# Antibody variants against a resolvase HTH domain

A small, mostly helical surface that mixes hydrophobic side chains with acids and bases poses an awkward problem: a binder must cover the nonpolar groups without leaving nearby charges stripped of water and unpaired. Here that surface belongs to a resolvase HTH domain-containing protein from Lactobacillaceae, and the binder is an antibody Fv. All structures and binding effects are computed, and none has been tested experimentally.

Target sequence: MPVISNNMAKAIKRQRGELNLKVSDLAEQTNLSRFTLYRVLNGTGEYVTDKTYNALNEWLYQKL

Starting Fv: VH: EVQLVESGAEVKKPGSSVKVSCKASGGSFSNGAISWVRQAPGQGLEWMGRILPSVGSARYAQKFQGRVTITADESTSTAYMELSSLRSEDTAVYYCARFAVPWFPGSRDYWGQGTTVTVSS VL: QSALTQPASVSGSLGQSVTISCTGTSSDVRIGGYVSWYQQHPGKAPNLMIYDTTRRSGVSNRFSGSKSGNTASLTISGLQAEDEADYYCSSASVKILYVFGGGTKLTVL

H: and L: mark the binder's heavy and light chains, and target residues have no prefix. Numbering runs sequentially along each chain. Each round modifies the parent, the best design so far.

## Round 1: H:N31G and H:P105A

The backbone of H:Asn31 in CDR-H1 hydrogen-bonds to Asn57, and H:Pro105 in CDR-H3 rests against Asn7. With both substitutions, predicted binding stays about level, and the parent is retained. Glycine keeps the backbone bond, which needs no side chain, while alanine only grazes Asn7. The proline contact seems to contribute little.

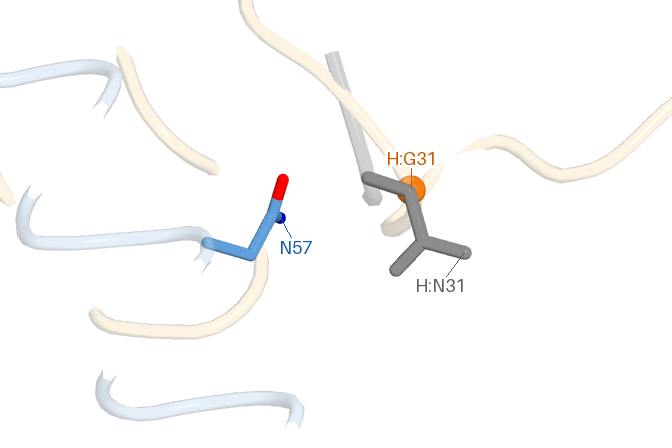
H:N31G beside Asn57, with the old side chain in gray, the new residue in orange and the target in blue. Each close-up shows one of several predicted models, with close polar atoms joined by dashes; some don't hold up in repeat predictions, and the text doesn't count them.

## Round 2: H:W103I and L:V94Y

H:Trp103 in CDR-H3 nestles among Met8, Ala11, Leu60 and Tyr61 and hydrogen-bonds to Asn57. L:Val94 in CDR-L3 touches Gln15 and Glu18. According to the prediction, this variant binds far worse than the parent. No reliable bound arrangement emerges. Isoleucine lacks the indole's breadth and its NH donor, a plausible cause, though the bulky tyrosine could also interfere.

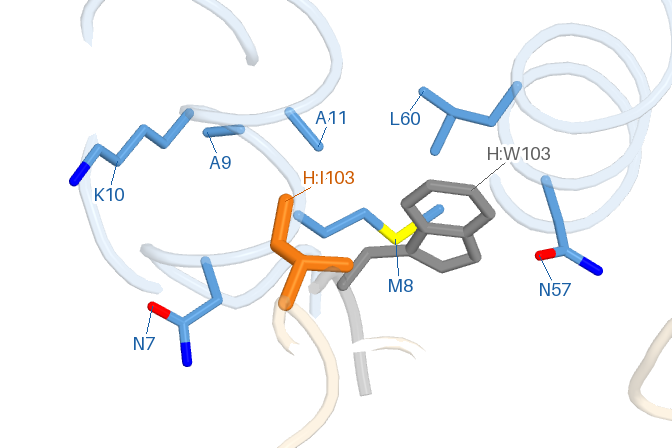
H:W103I overlaid on the parent's pose, near Met8, Ala11, Asn57 and Leu60.

## Round 3: H:F104I and L:G33D

H:Phe104 in CDR-H3 lies against Tyr53, and the backbone of L:Gly33 in CDR-L1 hydrogen-bonds to Arg14. Carrying both substitutions, the Fv is predicted to bind better and becomes the parent.

Isoleucine only brushes Tyr53, Asn57 and Tyr61. The aspartate forms a salt bridge with Lys63, although it sits near the like-charged Glu18. Elsewhere, L:Tyr34 meets Lys63, L:Tyr98 meets Leu64, L:Val94 leaves Gln15, and the unfavorable approach of L:Lys67 to Arg14 disappears. Better charge pairing may explain the gain, but neither substitution is tested alone.

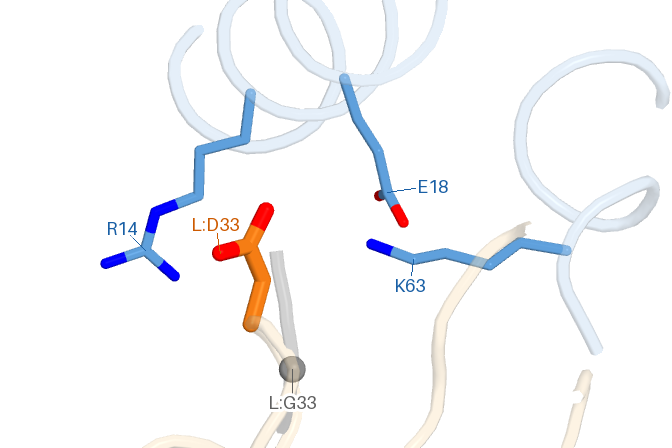
L:G33D with Arg14, Glu18 and Lys63.

## Round 4: H:R50I and H:W103V

H:Arg50 in CDR-H2 hydrogen-bonds to the backbones of Tyr61 and Leu64 and leans on Leu64, while H:Trp103 spans the patch from Met8 to Tyr61. Predicted binding drops sharply, and the model cannot place the variant with confidence. Both replacements are smaller and lack side-chain hydrogen-bond donors, so either could be responsible.

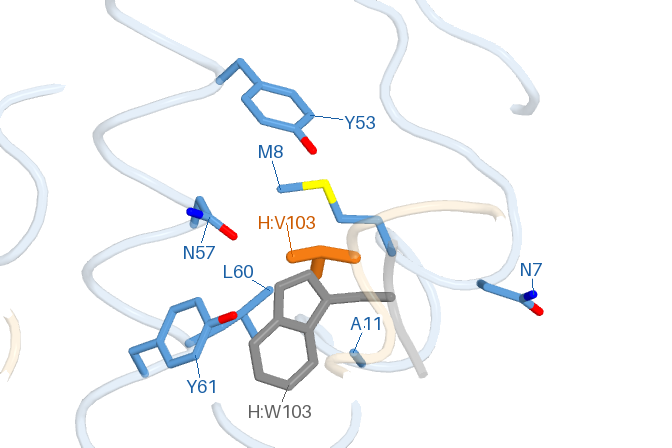
H:W103V overlaid on the parent's pose, near Met8, Asn57, Leu60 and Tyr61.

## Round 5: H:V101I and H:P102Q

In CDR-H3, H:Val101 contacts Tyr61 and H:Pro102 skims Asn7. The prediction has this variant binding worse than the parent. Isoleucine still meets Tyr61, and glutamine makes only glancing contact with Asn7, Ala11 and Arg14. L:Val94 regains Gln15, but L:Tyr34 loses Lys63 and L:Tyr98 loses Leu64. Extra bulk or the loss of proline's rigidity may shift how the Fv sits.

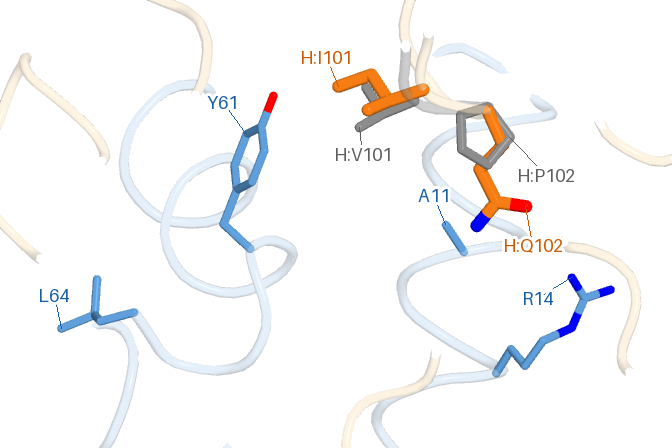
H:V101I and H:P102Q with Ala11, Arg14, Tyr61 and Leu64.

## Round 6: H:A33P and L:A92Y

H:Ala33 in CDR-H1 touches Tyr61, and L:Ala92 in CDR-L3 just reaches Lys63 and Leu64. With this pair, the Fv is expected to bind much like the parent, which stays.

Proline keeps the Tyr61 contact, while tyrosine hydrogen-bonds to the Lys63 backbone and covers Leu64. CDR-H2 gains contacts with Gln62 and Lys63, but L:Tyr34 and L:Tyr98 lose theirs with Lys63 and Leu64, and the Arg14 salt bridge passes from L:Asp52 to L:Asp33. Gains and losses appear to cancel.

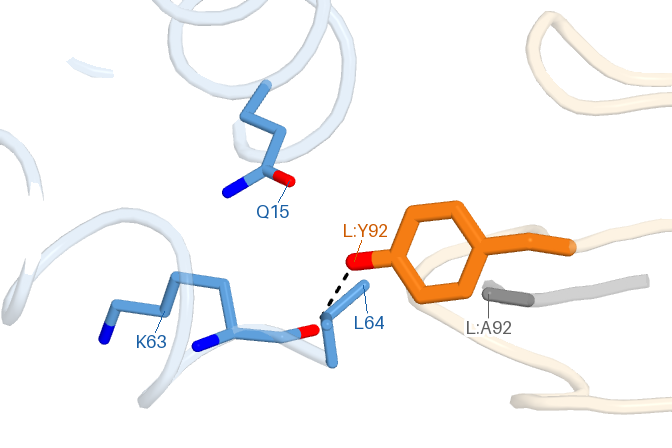
L:A92Y with Gln15, Lys63 and Leu64.

## Round 7: H:N31S and H:V101I

H:Asn31 bonds to Asn57 through its backbone, and H:Val101 sits against Tyr61. Given these substitutions, computed binding drops. Serine loses the Asn57 bond and only grazes Tyr61. Isoleucine stays on Tyr61, while Leu64 gains contact with H:Pro102 and loses it with L:Tyr98. H:V101I also appears in round 5, which suggests a size limit there without isolating it.

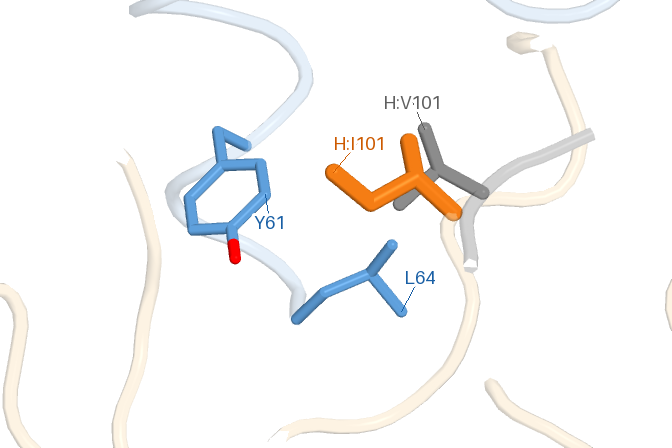
H:V101I with Tyr61 and Leu64.

## Round 8: L:D33Q and L:D52Y

L:Asp33 pairs with Lys63 close to Glu18, and L:Asp52 in CDR-L2 pairs with Arg14. According to the prediction, the variant binds worse than the parent. Glutamine lies along Arg14 and hydrogen-bonds to it, but the new tyrosine finds no lasting partner. L:Tyr34 and L:Tyr98 again release Lys63 and Leu64. A neutral hydrogen bond probably cannot make up for the lost salt bridges.

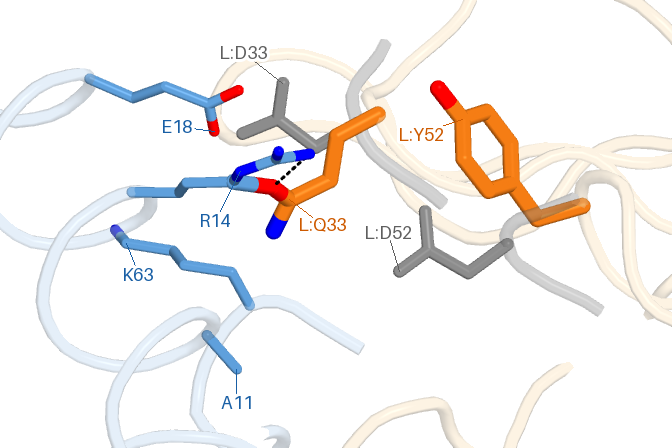
L:D33Q and L:D52Y with Ala11, Arg14, Glu18 and Lys63.

## Round 9: L:L97G

L:Leu97 in CDR-L3 makes only marginal contact with Gln62 and Lys63. Carrying glycine here, the Fv is predicted to bind better and becomes the parent.

Glycine itself hardly reaches Lys63 and Leu64, and the gains lie elsewhere. H:Arg50 hydrogen-bonds to the Gln62 backbone, H:Arg59 does the same at Lys63, and L:Asp33 forms a salt bridge with Arg14. Removing the leucine may let the target's C-terminal end settle more closely against both chains.

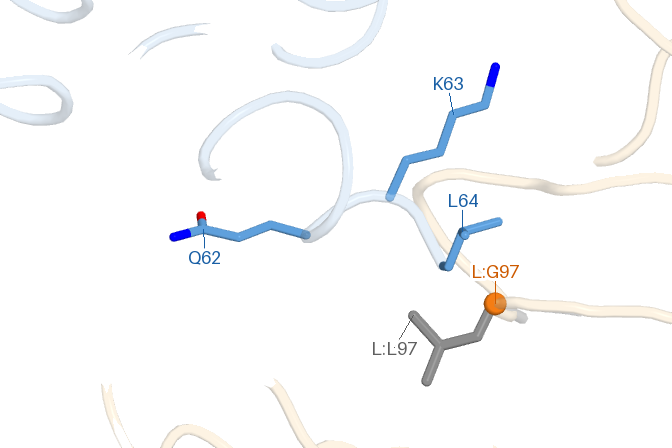
L:L97G with Gln62, Lys63 and Leu64.

## Round 10: L:T53I and L:A92Y

L:Thr53 in CDR-L2 has no persistent target contact, and L:Ala92 now touches Lys63. Modeled binding stays about level, so neither substitution is kept. Isoleucine also finds no partner, while tyrosine covers Lys63 and Leu64. Leu64 gains H:Arg59 but loses packing from H:Arg50 and L:Tyr98, and H:Arg59 gives up its Gln62 backbone bond. As in round 6, tyrosine seems mainly to redistribute contacts.

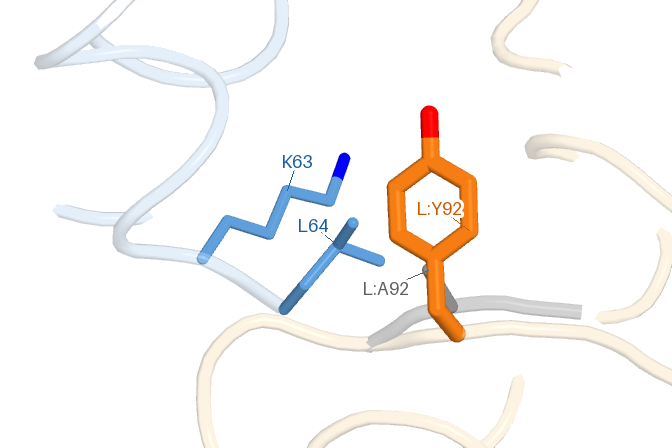
L:A92Y with Lys63 and Leu64.

## Round 11: H:A33P

H:Ala33 rests against Tyr61. According to the prediction, the proline variant binds about as well as the parent, which is retained. The ring reaches both Tyr61 and Leu64, but H:Trp47 loses its own contact with Leu64. This looks like an even exchange of nonpolar surface.

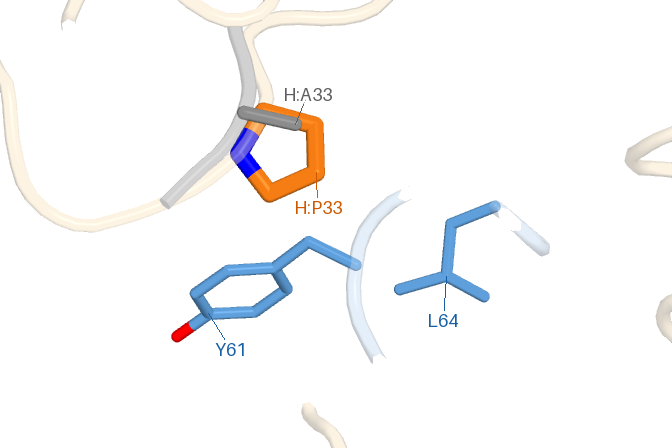
H:A33P with Tyr61 and Leu64.

## Round 12: H:V101P and L:D33N

H:Val101 contacts Tyr61, and L:Asp33 lies against Arg14 in a salt bridge, still near Glu18. With both substitutions, the Fv is expected to bind worse than the parent. Proline keeps Tyr61, asparagine merely brushes Arg14, and H:Trp47 leaves Leu64. Asparagine has nearly the shape of aspartate, so the lost charge is a likely cause, consistent with round 8. Proline could also strain CDR-H3.

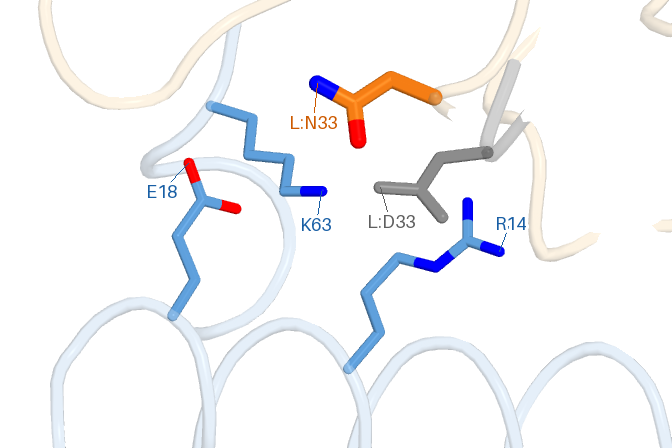
L:D33N with Arg14, Glu18 and Lys63.

## Round 13: H:A33I and H:R50I

H:Ala33 touches Tyr61, while H:Arg50 leans on Leu64 and hydrogen-bonds to the backbones of Gln62 and Leu64. Predicted binding falls steeply.

H:Ile33 reaches Tyr61 and Leu64, but H:Ile50 scarcely meets Leu64 and the backbone bonds vanish. The L:Asp33 bridge to Arg14 goes too, along with contacts from H:Trp47 and L:Ala92. New packing by H:Leu52 on Glu58 and H:Trp103 on Leu64 does not compensate. Arginine suits the exposed oxygens at a helix end, so its loss is the likelier cause, although crowding by H:Ile33 remains possible.

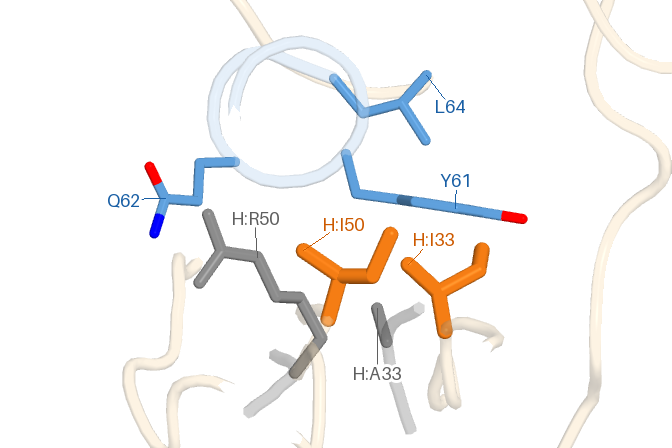
H:R50I and H:A33I with Tyr61, Gln62 and Leu64.

## Round 14: H:P105E and L:R30Q

In this parent, neither H:Pro105 nor L:Arg30 in CDR-L1 holds a stable contact with the target. The prediction has the variant binding better, and it becomes the parent.

Glutamate hydrogen-bonds to Asn7, while glutamine stays unengaged. H:Trp47 loses Leu64, H:Arg59 loses its Gln62 bond, and L:Ala92 loses Lys63. The new bond may drive the gain, but both substitutions also make the Fv more negative, which could suit a site bearing Arg14 and Lys63.

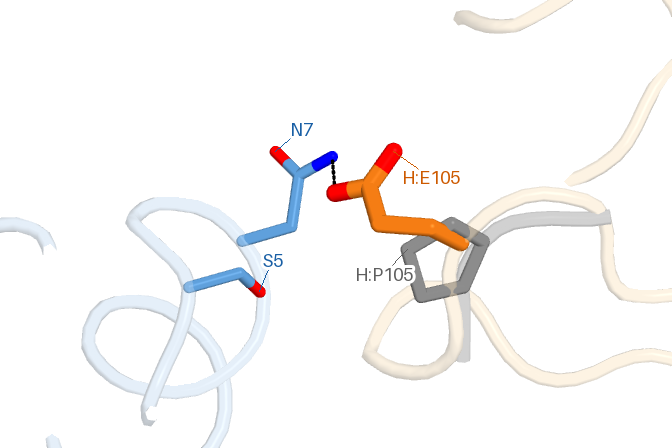
H:P105E with Ser5 and Asn7.

## Round 15: H:L52I and H:W103A

H:Leu52 in CDR-H2 lies over Tyr61 and Gln62, and H:Trp103 retains its nonpolar contacts and Asn57 bond. Carrying this pair, the Fv is predicted to bind far worse than the parent. The modeled complex is too uncertain to assign contacts. Alanine would leave most of the indole's space empty, a probable cause, though the altered branching of H:Ile52 may contribute.

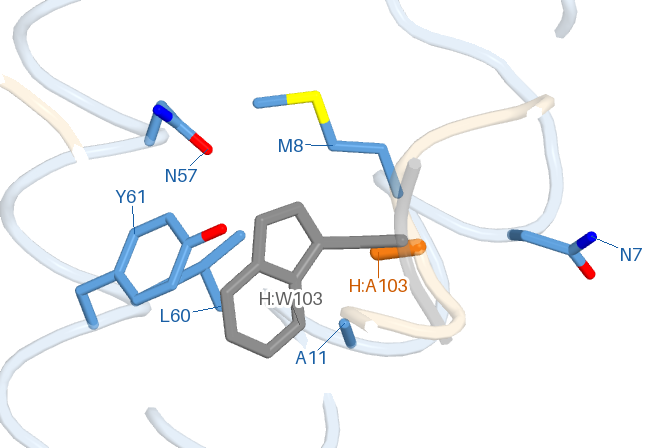
H:W103A overlaid on the parent's pose, near Met8, Ala11, Leu60 and Tyr61.

## Round 16: H:G32S and H:W103F

H:Gly32 in CDR-H1 skims Tyr61, at the edge of the patch that H:Trp103 covers. Computed binding drops sharply, again without a dependable docked structure. Phenylalanine is aromatic but smaller than tryptophan and cannot donate the bond to Asn57. Aromatic character alone may therefore be insufficient, although serine could also distort CDR-H1.

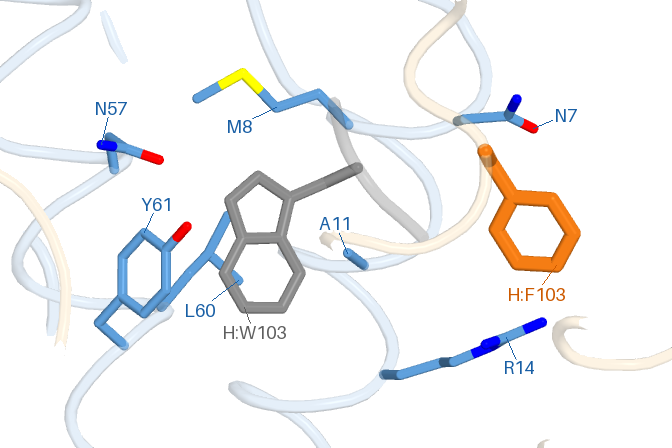
H:W103F overlaid on the parent's pose, near Met8, Asn57, Leu60 and Tyr61.

## Round 17: H:V55R

H:Val55 in CDR-H2 lightly touches Glu58. According to the prediction, the arginine variant binds much like the parent and is not carried forward. It does form a salt bridge with Glu58. The cost of desolvating and ordering a long charged side chain may offset that attraction.

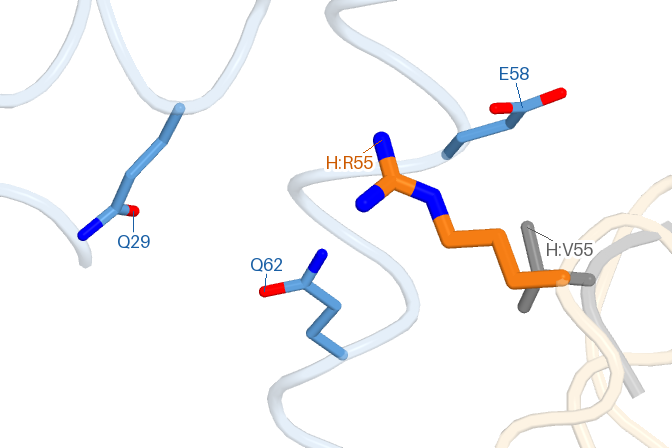
H:V55R with Gln29, Glu58 and Gln62.

## Round 18: H:S54N and L:Y98V

H:Ser54 in CDR-H2 hydrogen-bonds to Glu58, and L:Tyr98 in CDR-L3 contacts Leu64. With both substitutions, the Fv is expected to bind about like the parent, which stays. Asparagine keeps the bond and valine keeps the packing, probably explaining the tolerance. The contacts lost in round 14 return, while L:Val94 loses a backbone bond to Glu18.

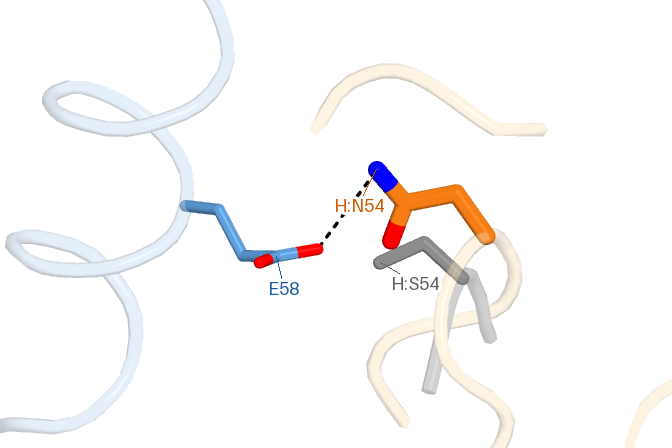
H:S54N with Glu58.

## The resulting design

The best design is the round 14 variant, carrying H:F104I, H:P105E, L:R30Q, L:G33D and L:L97G. It is predicted to bind far better than the start, and its interface is modeled with confidence.

Final Fv: VH: EVQLVESGAEVKKPGSSVKVSCKASGGSFSNGAISWVRQAPGQGLEWMGRILPSVGSARYAQKFQGRVTITADESTSTAYMELSSLRSEDTAVYYCARFAVPWIEGSRDYWGQGTTVTVSS VL: QSALTQPASVSGSLGQSVTISCTGTSSDVQIGDYVSWYQQHPGKAPNLMIYDTTRRSGVSNRFSGSKSGNTASLTISGLQAEDEADYYCSSASVKIGYVFGGGTKLTVL

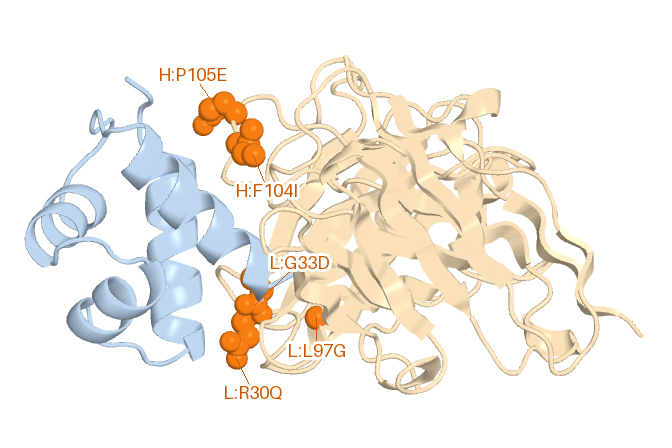
The whole final complex, with the target in pale blue, the binder in pale orange and side chains that differ from the start as orange spheres.

## What this target wants

The predictions favor tryptophan at H:103, covering Met8, Ala11, Leu60 and Tyr61 while bonding to Asn57, and arginine at H:50, holding the backbone at the target's C-terminal end. Every variant replacing either is predicted to bind far worse, though each also carries a second substitution.

Around this core, the aliphatic H:Leu52, H:Val101 and H:Ile104 surround Tyr61, and L:Val94 contacts Glu18, Leu19 and Lys63. Polar residues line the edge, with H:Glu105 bonding to Asn7, H:Arg59 to the Lys63 backbone, and serine or asparagine at H:54 to Glu58. Tyrosine or valine at L:98 can cover Leu64.

The predictions also favor glycine over leucine at L:97, the only gain traced to a single substitution. They lean toward aspartates at L:33 and L:52 as well, although their salt bridges are not among the final model's steady contacts.

The changes they disfavor are shrinking H:Trp103, removing the donors of H:Arg50, neutralizing those aspartates and, more tentatively, placing isoleucine or proline at H:101. Extra contacts from H:Pro33, H:Arg55 or L:Tyr92 bring no clear predicted gain, so each new contact must be weighed against what it costs or displaces.